Interviewer: The starting design is a 94-residue minibinder against an ACT domain-containing protein from Rhodospirillales.

The target is: MSFEPWALVGLHASVRFTVVAEASPGLLPRLLEPFARRDLTPDSFESVRQGADLRVEIFMHAMPAEVVHLVEGNLRQVVGVRSLVRRQEITGSVRRRAA

The binder starts as: MIEKLRKMGERALEEFQEKLDAGEEDIEVTLRAERVDPEKGSLVIATLTIIVEGDEVRVRPELVSIIENVEAISKELSIIQANVLLEVKRLLAR

Structure prediction before any mutation:
């Protein structure tokens, strides 16, 4: 079967990014920028200091599926990021045909 | 690597179809993409899970162990996930 990129259009994903990065004053704004330039507002954004690092959790319940991997790539390129874990799920609904 | 991910998506749909044809109403299918390491044996690189409960379909990819080509793999998993969701919805609606 063929896996077509257009299948992403119109779908939304529940996405959580967990970022561990070296703490610095510019880190949090840089993590938000990929969302802001796409007119995306995370549903939550949490940061916890862990020694020299920050652990940042960014969640959107309905992120446009076609941009998830692009935002992921932007986050991985932020200076100081040591790791990024993306957890996601696409949900749809269907009316089943009765037998 | 991309080929292995695509085969994982195809196998997931095949197993889903088999369970659907067998009359199962709530269906959960998990498929793995693996590579063979001569010394360590089979290593899981990614998984794809299809969950159907009632009128809800959920598709969940997971990247397990990859250290290179992460951007390309992440993109391909997103595409596979979307195609799998759409195909599952199509099969359930027929």
């Amino acid at each position: 079967m063929s896996f077509e990129p257009w299948a992403l259009v119109g779908l939304h994903a529940s996405v959580r990014f967990t970022v561990v990065a070296e703490a610095s004053p510019g880190l949090l704004p840089r993590l938000l920028e990929p969302f802001a330039r796409r007119d995306l507002t995370p549903d939550s954004f949490e940061s916890v200091r862990q020694g020299a690092d920050l652990r940042v959790e960014i969640f959107m319940h309905a992120m446009p599926a076609e941009v998830v991997h692009l935002v992921e790539g932007n986050l991985r390129q932020v200076v100081g990021v040591r790791s990024l874990v993306r957890r996601q799920e696409i949900t749809g609904s269907v009316r089943r045909r009765a037998a | 690597m991309i080929e292995k991910l695509r085969k994982m998506g195809e196998r997931a749909l095949e197993e889903f179809q088999e369970k659907l044809d067998a009359g199962e109403e709530d269906i959960e299918v998990t498929l793995r993409a693996e590579r063979v390491d001569p010394e360590k044996g089979s290593l899981v690189i990614a998984t794809l899970t299809i969950i159907v409960e009632g009128d809800e379909v959920r598709v969940r990819p997971e990247l397990v162990s990859i250290i290179e080509n992460v951007e390309a793999i992440s993109k391909e998993l997103s595409i596979i996930q979307a195609n799998v969701l759409l195909e599952v919805k199509r099969l359930l609606a027929r």

How does it sit?

Designer: Every structure and binding outcome here is a computed prediction, with no measurement behind it. The binder's third strand pairs with the target's backbone at I90, G92 and V94. Its second helix lies across the target's H69, E72, R76 and R86 and reaches the N-terminal segment, where the binder's first helix also meets the target's M1 and F3.

Interviewer: What comes of R to N at position 60, in the third strand, together with I to N at position 67, in the following loop?

Designer: This variant outperforms the start in silico by a wide margin, and both substitutions are kept. Binder N60 gives up a salt bridge to target E89 but stays against it, while N67 grazes target R76 and R82, where isoleucine had no steady contact. Binder P61 gains a backbone hydrogen bond to target Q88, so longer strand pairing may explain the gain, though neither substitution can be credited alone.

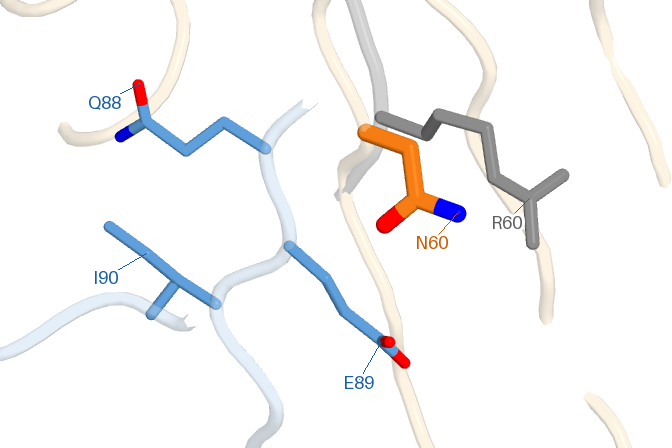
R to N at position 60, with the old side chain gray, the new one orange and target Q88, E89 and I90 blue. Each close-up shows one of several predicted models, with close polar atoms joined by dashes; the text follows the consensus of the predictions, so the two can differ.

Interviewer: And S to D at position 78, in the second helix?

Designer: Predicted binding is improved, making this the best design so far. Both side chains rest on target L8, but serine's hydrogen bond to target R86 becomes a salt bridge. Pairing a negative charge with that arginine probably outweighs the contacts lost elsewhere.

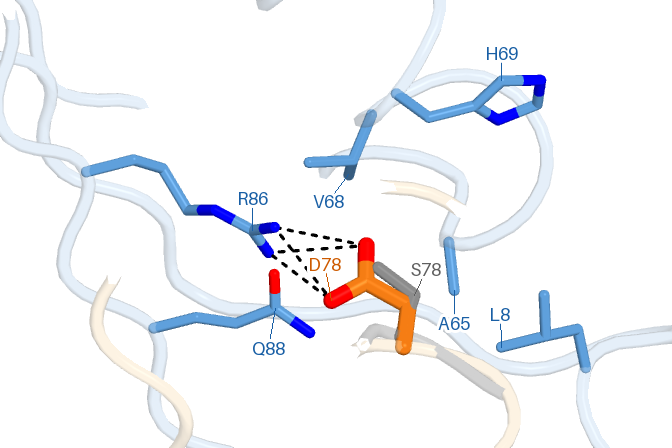
S to D at position 78, with target L8, H69, R86 and Q88.

Interviewer: What about V to Y at position 70, early in that helix?

Designer: It is predicted to be severely damaging, so valine stays. Valine packs against target R76, and tyrosine adds hydrogen bonds to both R76 and E72. However, the binder's strand loses its backbone bond to target Q88 and its packing on V85 and R87. The bulky ring may fit only by displacing that strand.

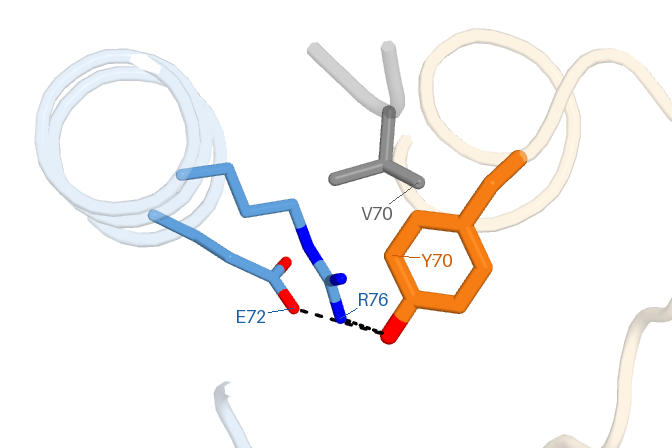
V to Y at position 70, beside target E72 and R76.

Interviewer: How does P to T at position 61, in the third strand, fare?

Designer: It is expected to help, and joins the best design so far. The backbone bond to target Q88 persists, binder V59 regains its pairing with target I90, and binder N60 and D78 gain hydrogen bonds to target E89 and Q88, respectively. Some contacts elsewhere go, but threonine suits a strand better than proline does, which plausibly steadies the pairing.

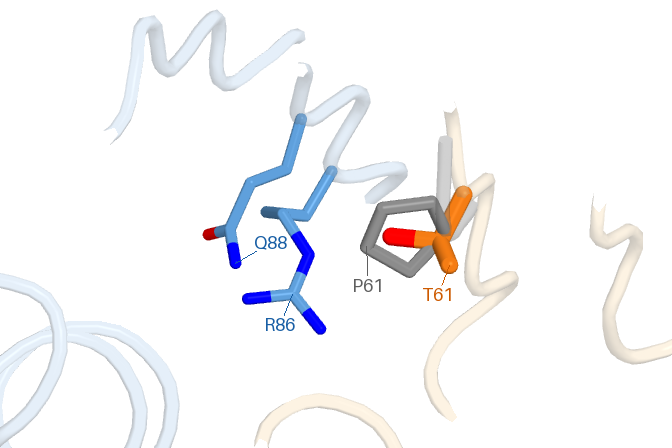
P to T at position 61, with target R86 and Q88.

Interviewer: Take L to V at position 92, near the end of the second helix.

Designer: Predicted binding is unchanged, and leucine stays. The smaller valine still touches target V94 and also meets R96, so either hydrophobic side chain seems adequate.

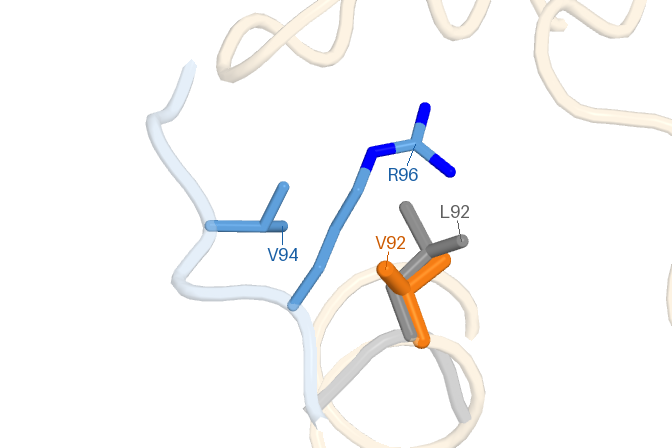
L to V at position 92, near target V94 and R96.

Interviewer: What does R to K at position 58, in the third strand, do?

Designer: It is predicted to be tolerated, but is not carried forward. Lysine keeps arginine's packing on target E89 and T91 without the salt bridge to E89, suggesting that this bridge contributes little.

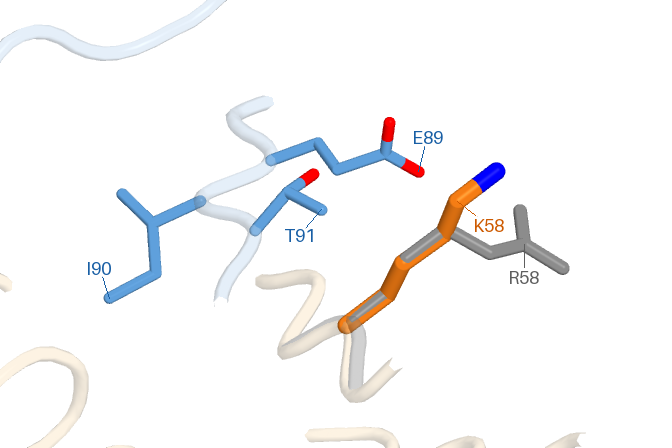
R to K at position 58, with target E89, I90 and T91.

Interviewer: Suppose T to I at position 61 comes with D to Q at position 78.

Designer: The pair ties with the best design so far in silico and is set aside. Isoleucine, beta-branched like threonine, keeps the backbone bond to target Q88 and adds packing there. Glutamine trades the salt bridge to target R86 for a hydrogen bond and reaches the backbone of target A65. Each could be neutral, or one could offset the other.

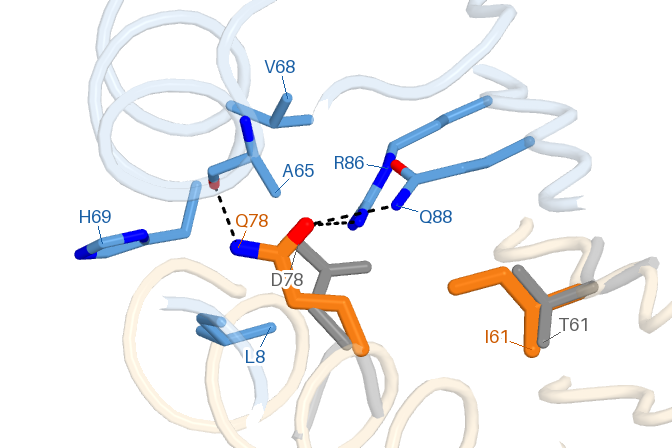
D to Q at position 78 and T to I at position 61, with target L8, A65, R86 and Q88.

Interviewer: And K to S at position 75 with L to Y at position 85, both in the second helix?

Designer: Together they are expected neither to help nor to hurt, and neither is kept. Serine touches target H69 as lysine did. Tyrosine extends leucine's packing on target I90 and T91 to L11 and G92, without evident benefit from the wider coverage.

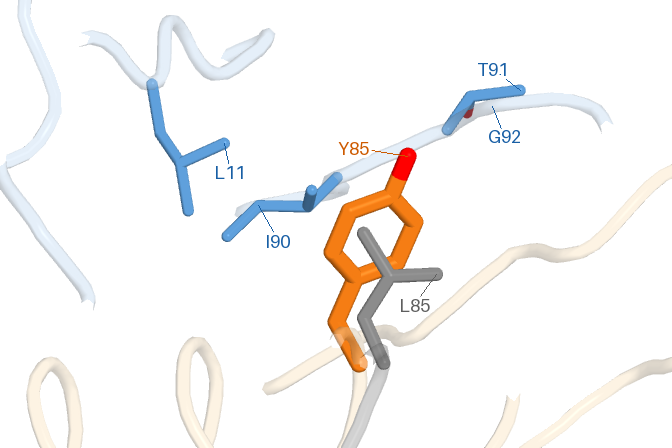
L to Y at position 85, with target L11, I90, T91 and G92.

Interviewer: What happens with L to Q at position 63, in the third strand?

Designer: Predicted binding holds level, so leucine remains. The backbone bond to target R86 survives, and glutamine adds another hydrogen bond to that residue, while binder N60 loses its bond to target E89. The backbone may be what counts here.

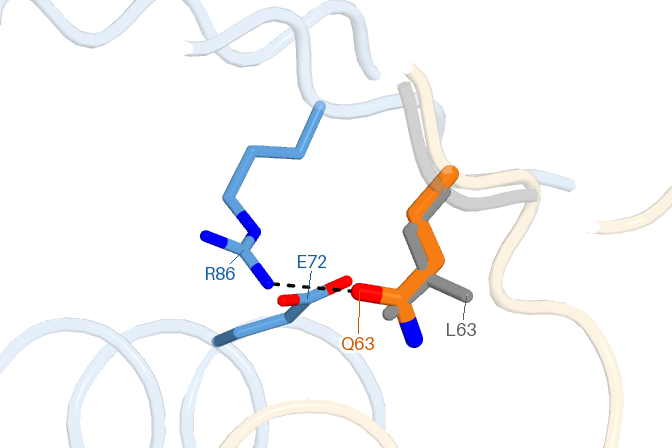
L to Q at position 63, beside target E72 and R86.

Interviewer: How about E to Y at position 56, where that strand begins?

Designer: This variant performs about the same in silico and is not adopted. Glutamate lies against target T91, whereas tyrosine lies against S93, apparently an even exchange.

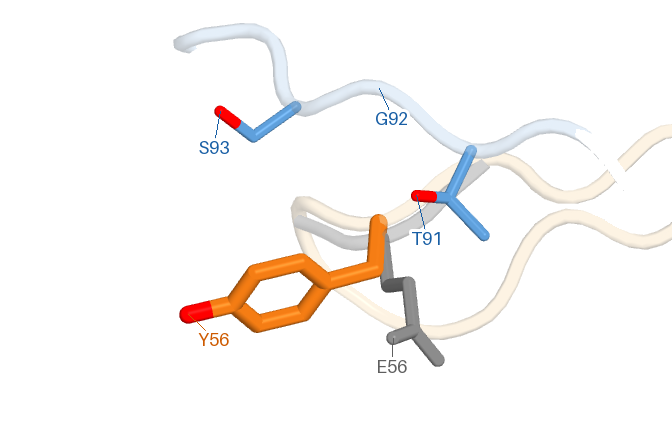
E to Y at position 56, with target T91, G92 and S93.

Interviewer: What follows from T to K at position 61?

Designer: Predicted binding is reduced, and threonine stays. Lysine preserves the backbone bond to target Q88 but puts a positive charge near target R86. Repulsion is a likely cause, and binder S65 also loses its backbone pairing with target L84.

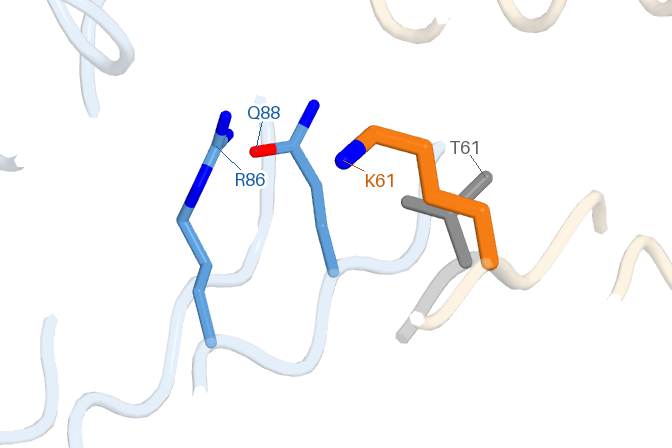
T to K at position 61, with target R86 and Q88.

Interviewer: And E to D at position 56?

Designer: It is predicted to be tolerated, with no gain to carry forward. The shorter aspartate leaves target T91 and only brushes G92 and S93. As with tyrosine, the contact with T91 looks dispensable.

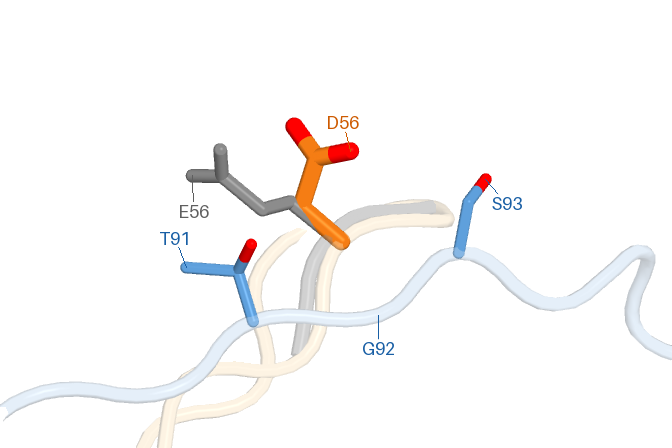
E to D at position 56, near target T91, G92 and S93.

Interviewer: Consider N to K at position 67, in the loop, with K to L at position 89, in the second helix.

Designer: Predicted binding is unchanged, so both are left out. Binder K67 replaces a hydrogen bond to target R76 with packing that brings like charges together. Binder L89 settles against target G92, S93 and V94, which lysine only skimmed. A cost and a benefit may cancel, but the pair cannot show that.

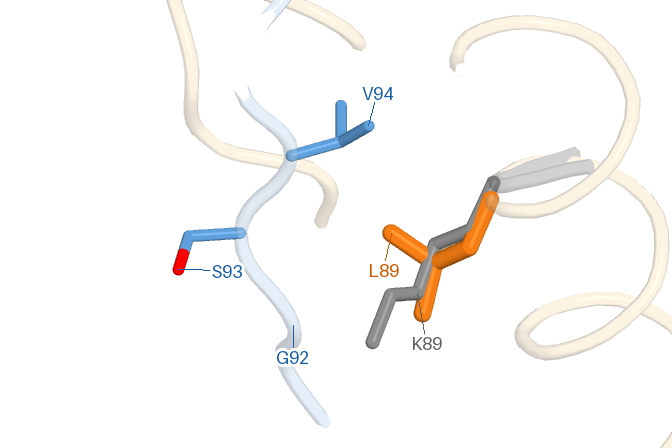
K to L at position 89, with target G92, S93 and V94.

Interviewer: What about L to Q at position 13, in the first helix?

Designer: It matches the best design so far in silico, and leucine is retained. Packing on target M1 fades to a glancing touch of M1 and F3, so this hydrophobic contact seems to bear little load.

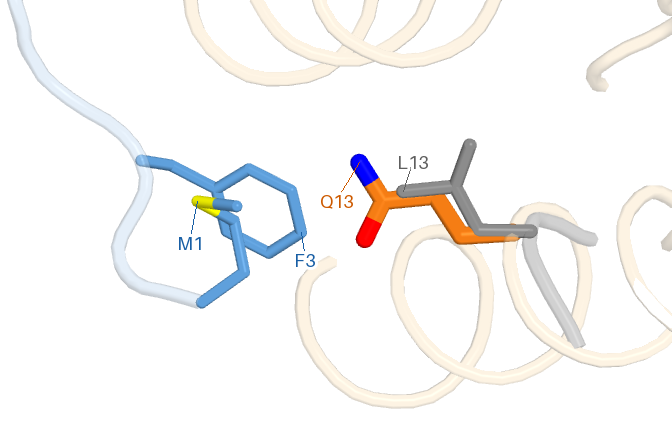
L to Q at position 13, beside target M1 and F3.

Interviewer: How does L to V at position 63 compare?

Designer: It is expected to make little difference and is not kept. Valine holds the same backbone bond to target R86 as leucine and glutamine, supporting the idea that side-chain identity is secondary here.

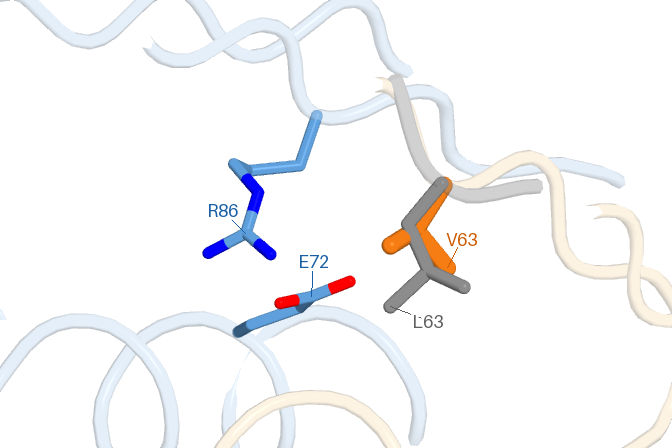
L to V at position 63, with target E72 and R86.

Interviewer: And L to R at position 85?

Designer: Arginine is predicted to be tolerated, but does not displace leucine. It keeps the packing on target I90 and T91, reaches L11 and hydrogen bonds to the backbone of T91. Its long aliphatic stem probably stands in for leucine.

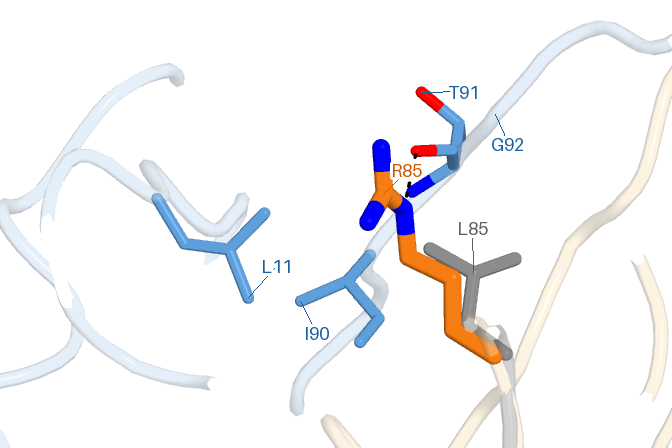
L to R at position 85, near target L11, I90, T91 and G92.

Interviewer: What of G to A at position 9, in the first helix, with A to S at position 93, in the second?

Designer: Predicted binding stays about the same, and neither is adopted. Binder A9 rests on target F3, which glycine hardly reached. Binder S93, like alanine, makes only faint contact around target V94 and R95.

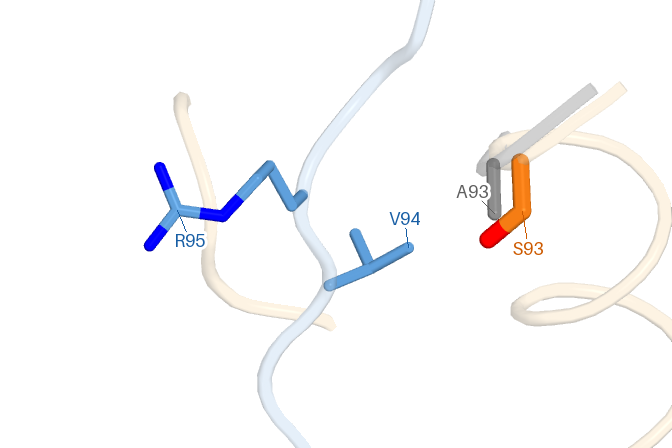
A to S at position 93, with target V94 and R95.

Interviewer: What happens with N to V at position 67 plus L to F at position 85?

Designer: The variant neither outperforms nor underperforms in silico, and is set aside. Valine loses the hydrogen bond to target R76, while phenylalanine keeps target I90 and T91 covered and adds G92. The loop's hydrogen bond appears expendable, at least in this combination.

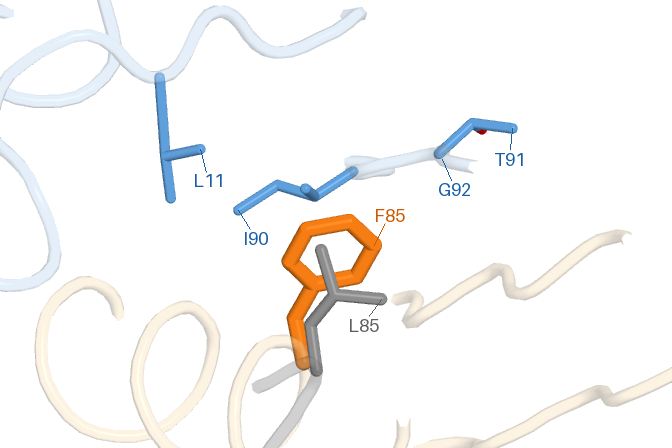
L to F at position 85, with target L11, I90, T91 and G92.

Interviewer: Which design comes out best overall?

Designer: The one with R to N at position 60, P to T at position 61, I to N at position 67 and S to D at position 78. It far outperforms the start in silico, and its interface is predicted with confidence.

Its sequence is: MIEKLRKMGERALEEFQEKLDAGEEDIEVTLRAERVDPEKGSLVIATLTIIVEGDEVRVNTELVSINENVEAISKELDIIQANVLLEVKRLLAR

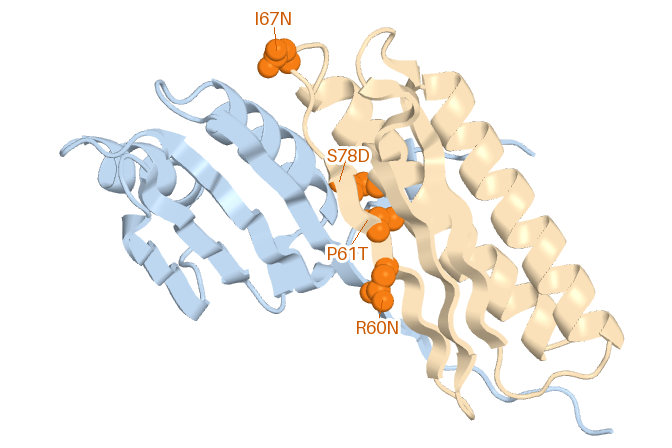
The whole final complex, with the target pale blue, the binder pale orange and side chains that differ from the start as orange spheres.

Interviewer: So what does this target want from a binder?

Designer: The predictions favor extended backbone pairing, with binder positions 55 to 65 running along the target from V94 to L84. Threonine is preferred to proline or lysine at binder position 61, and asparagines at 60 and 67 are favored as a pair. On the second helix, they favor a compact valine at 70 and aspartate over serine at 78, facing target R86, though glutamine does as well alongside isoleucine at 61. Binder I79, I80 and N83 cover target F3, but no variant tests them.

Binder positions 56, 58, 63 and 92 accept the alternatives tried, and 85 accepts several large side chains that reach target I90. Extra contacts at these sites bring no predicted advantage. What the predictions advise against is a positive charge at 61, near target R86, and a bulky ring at 70, both of which come with lost backbone pairing.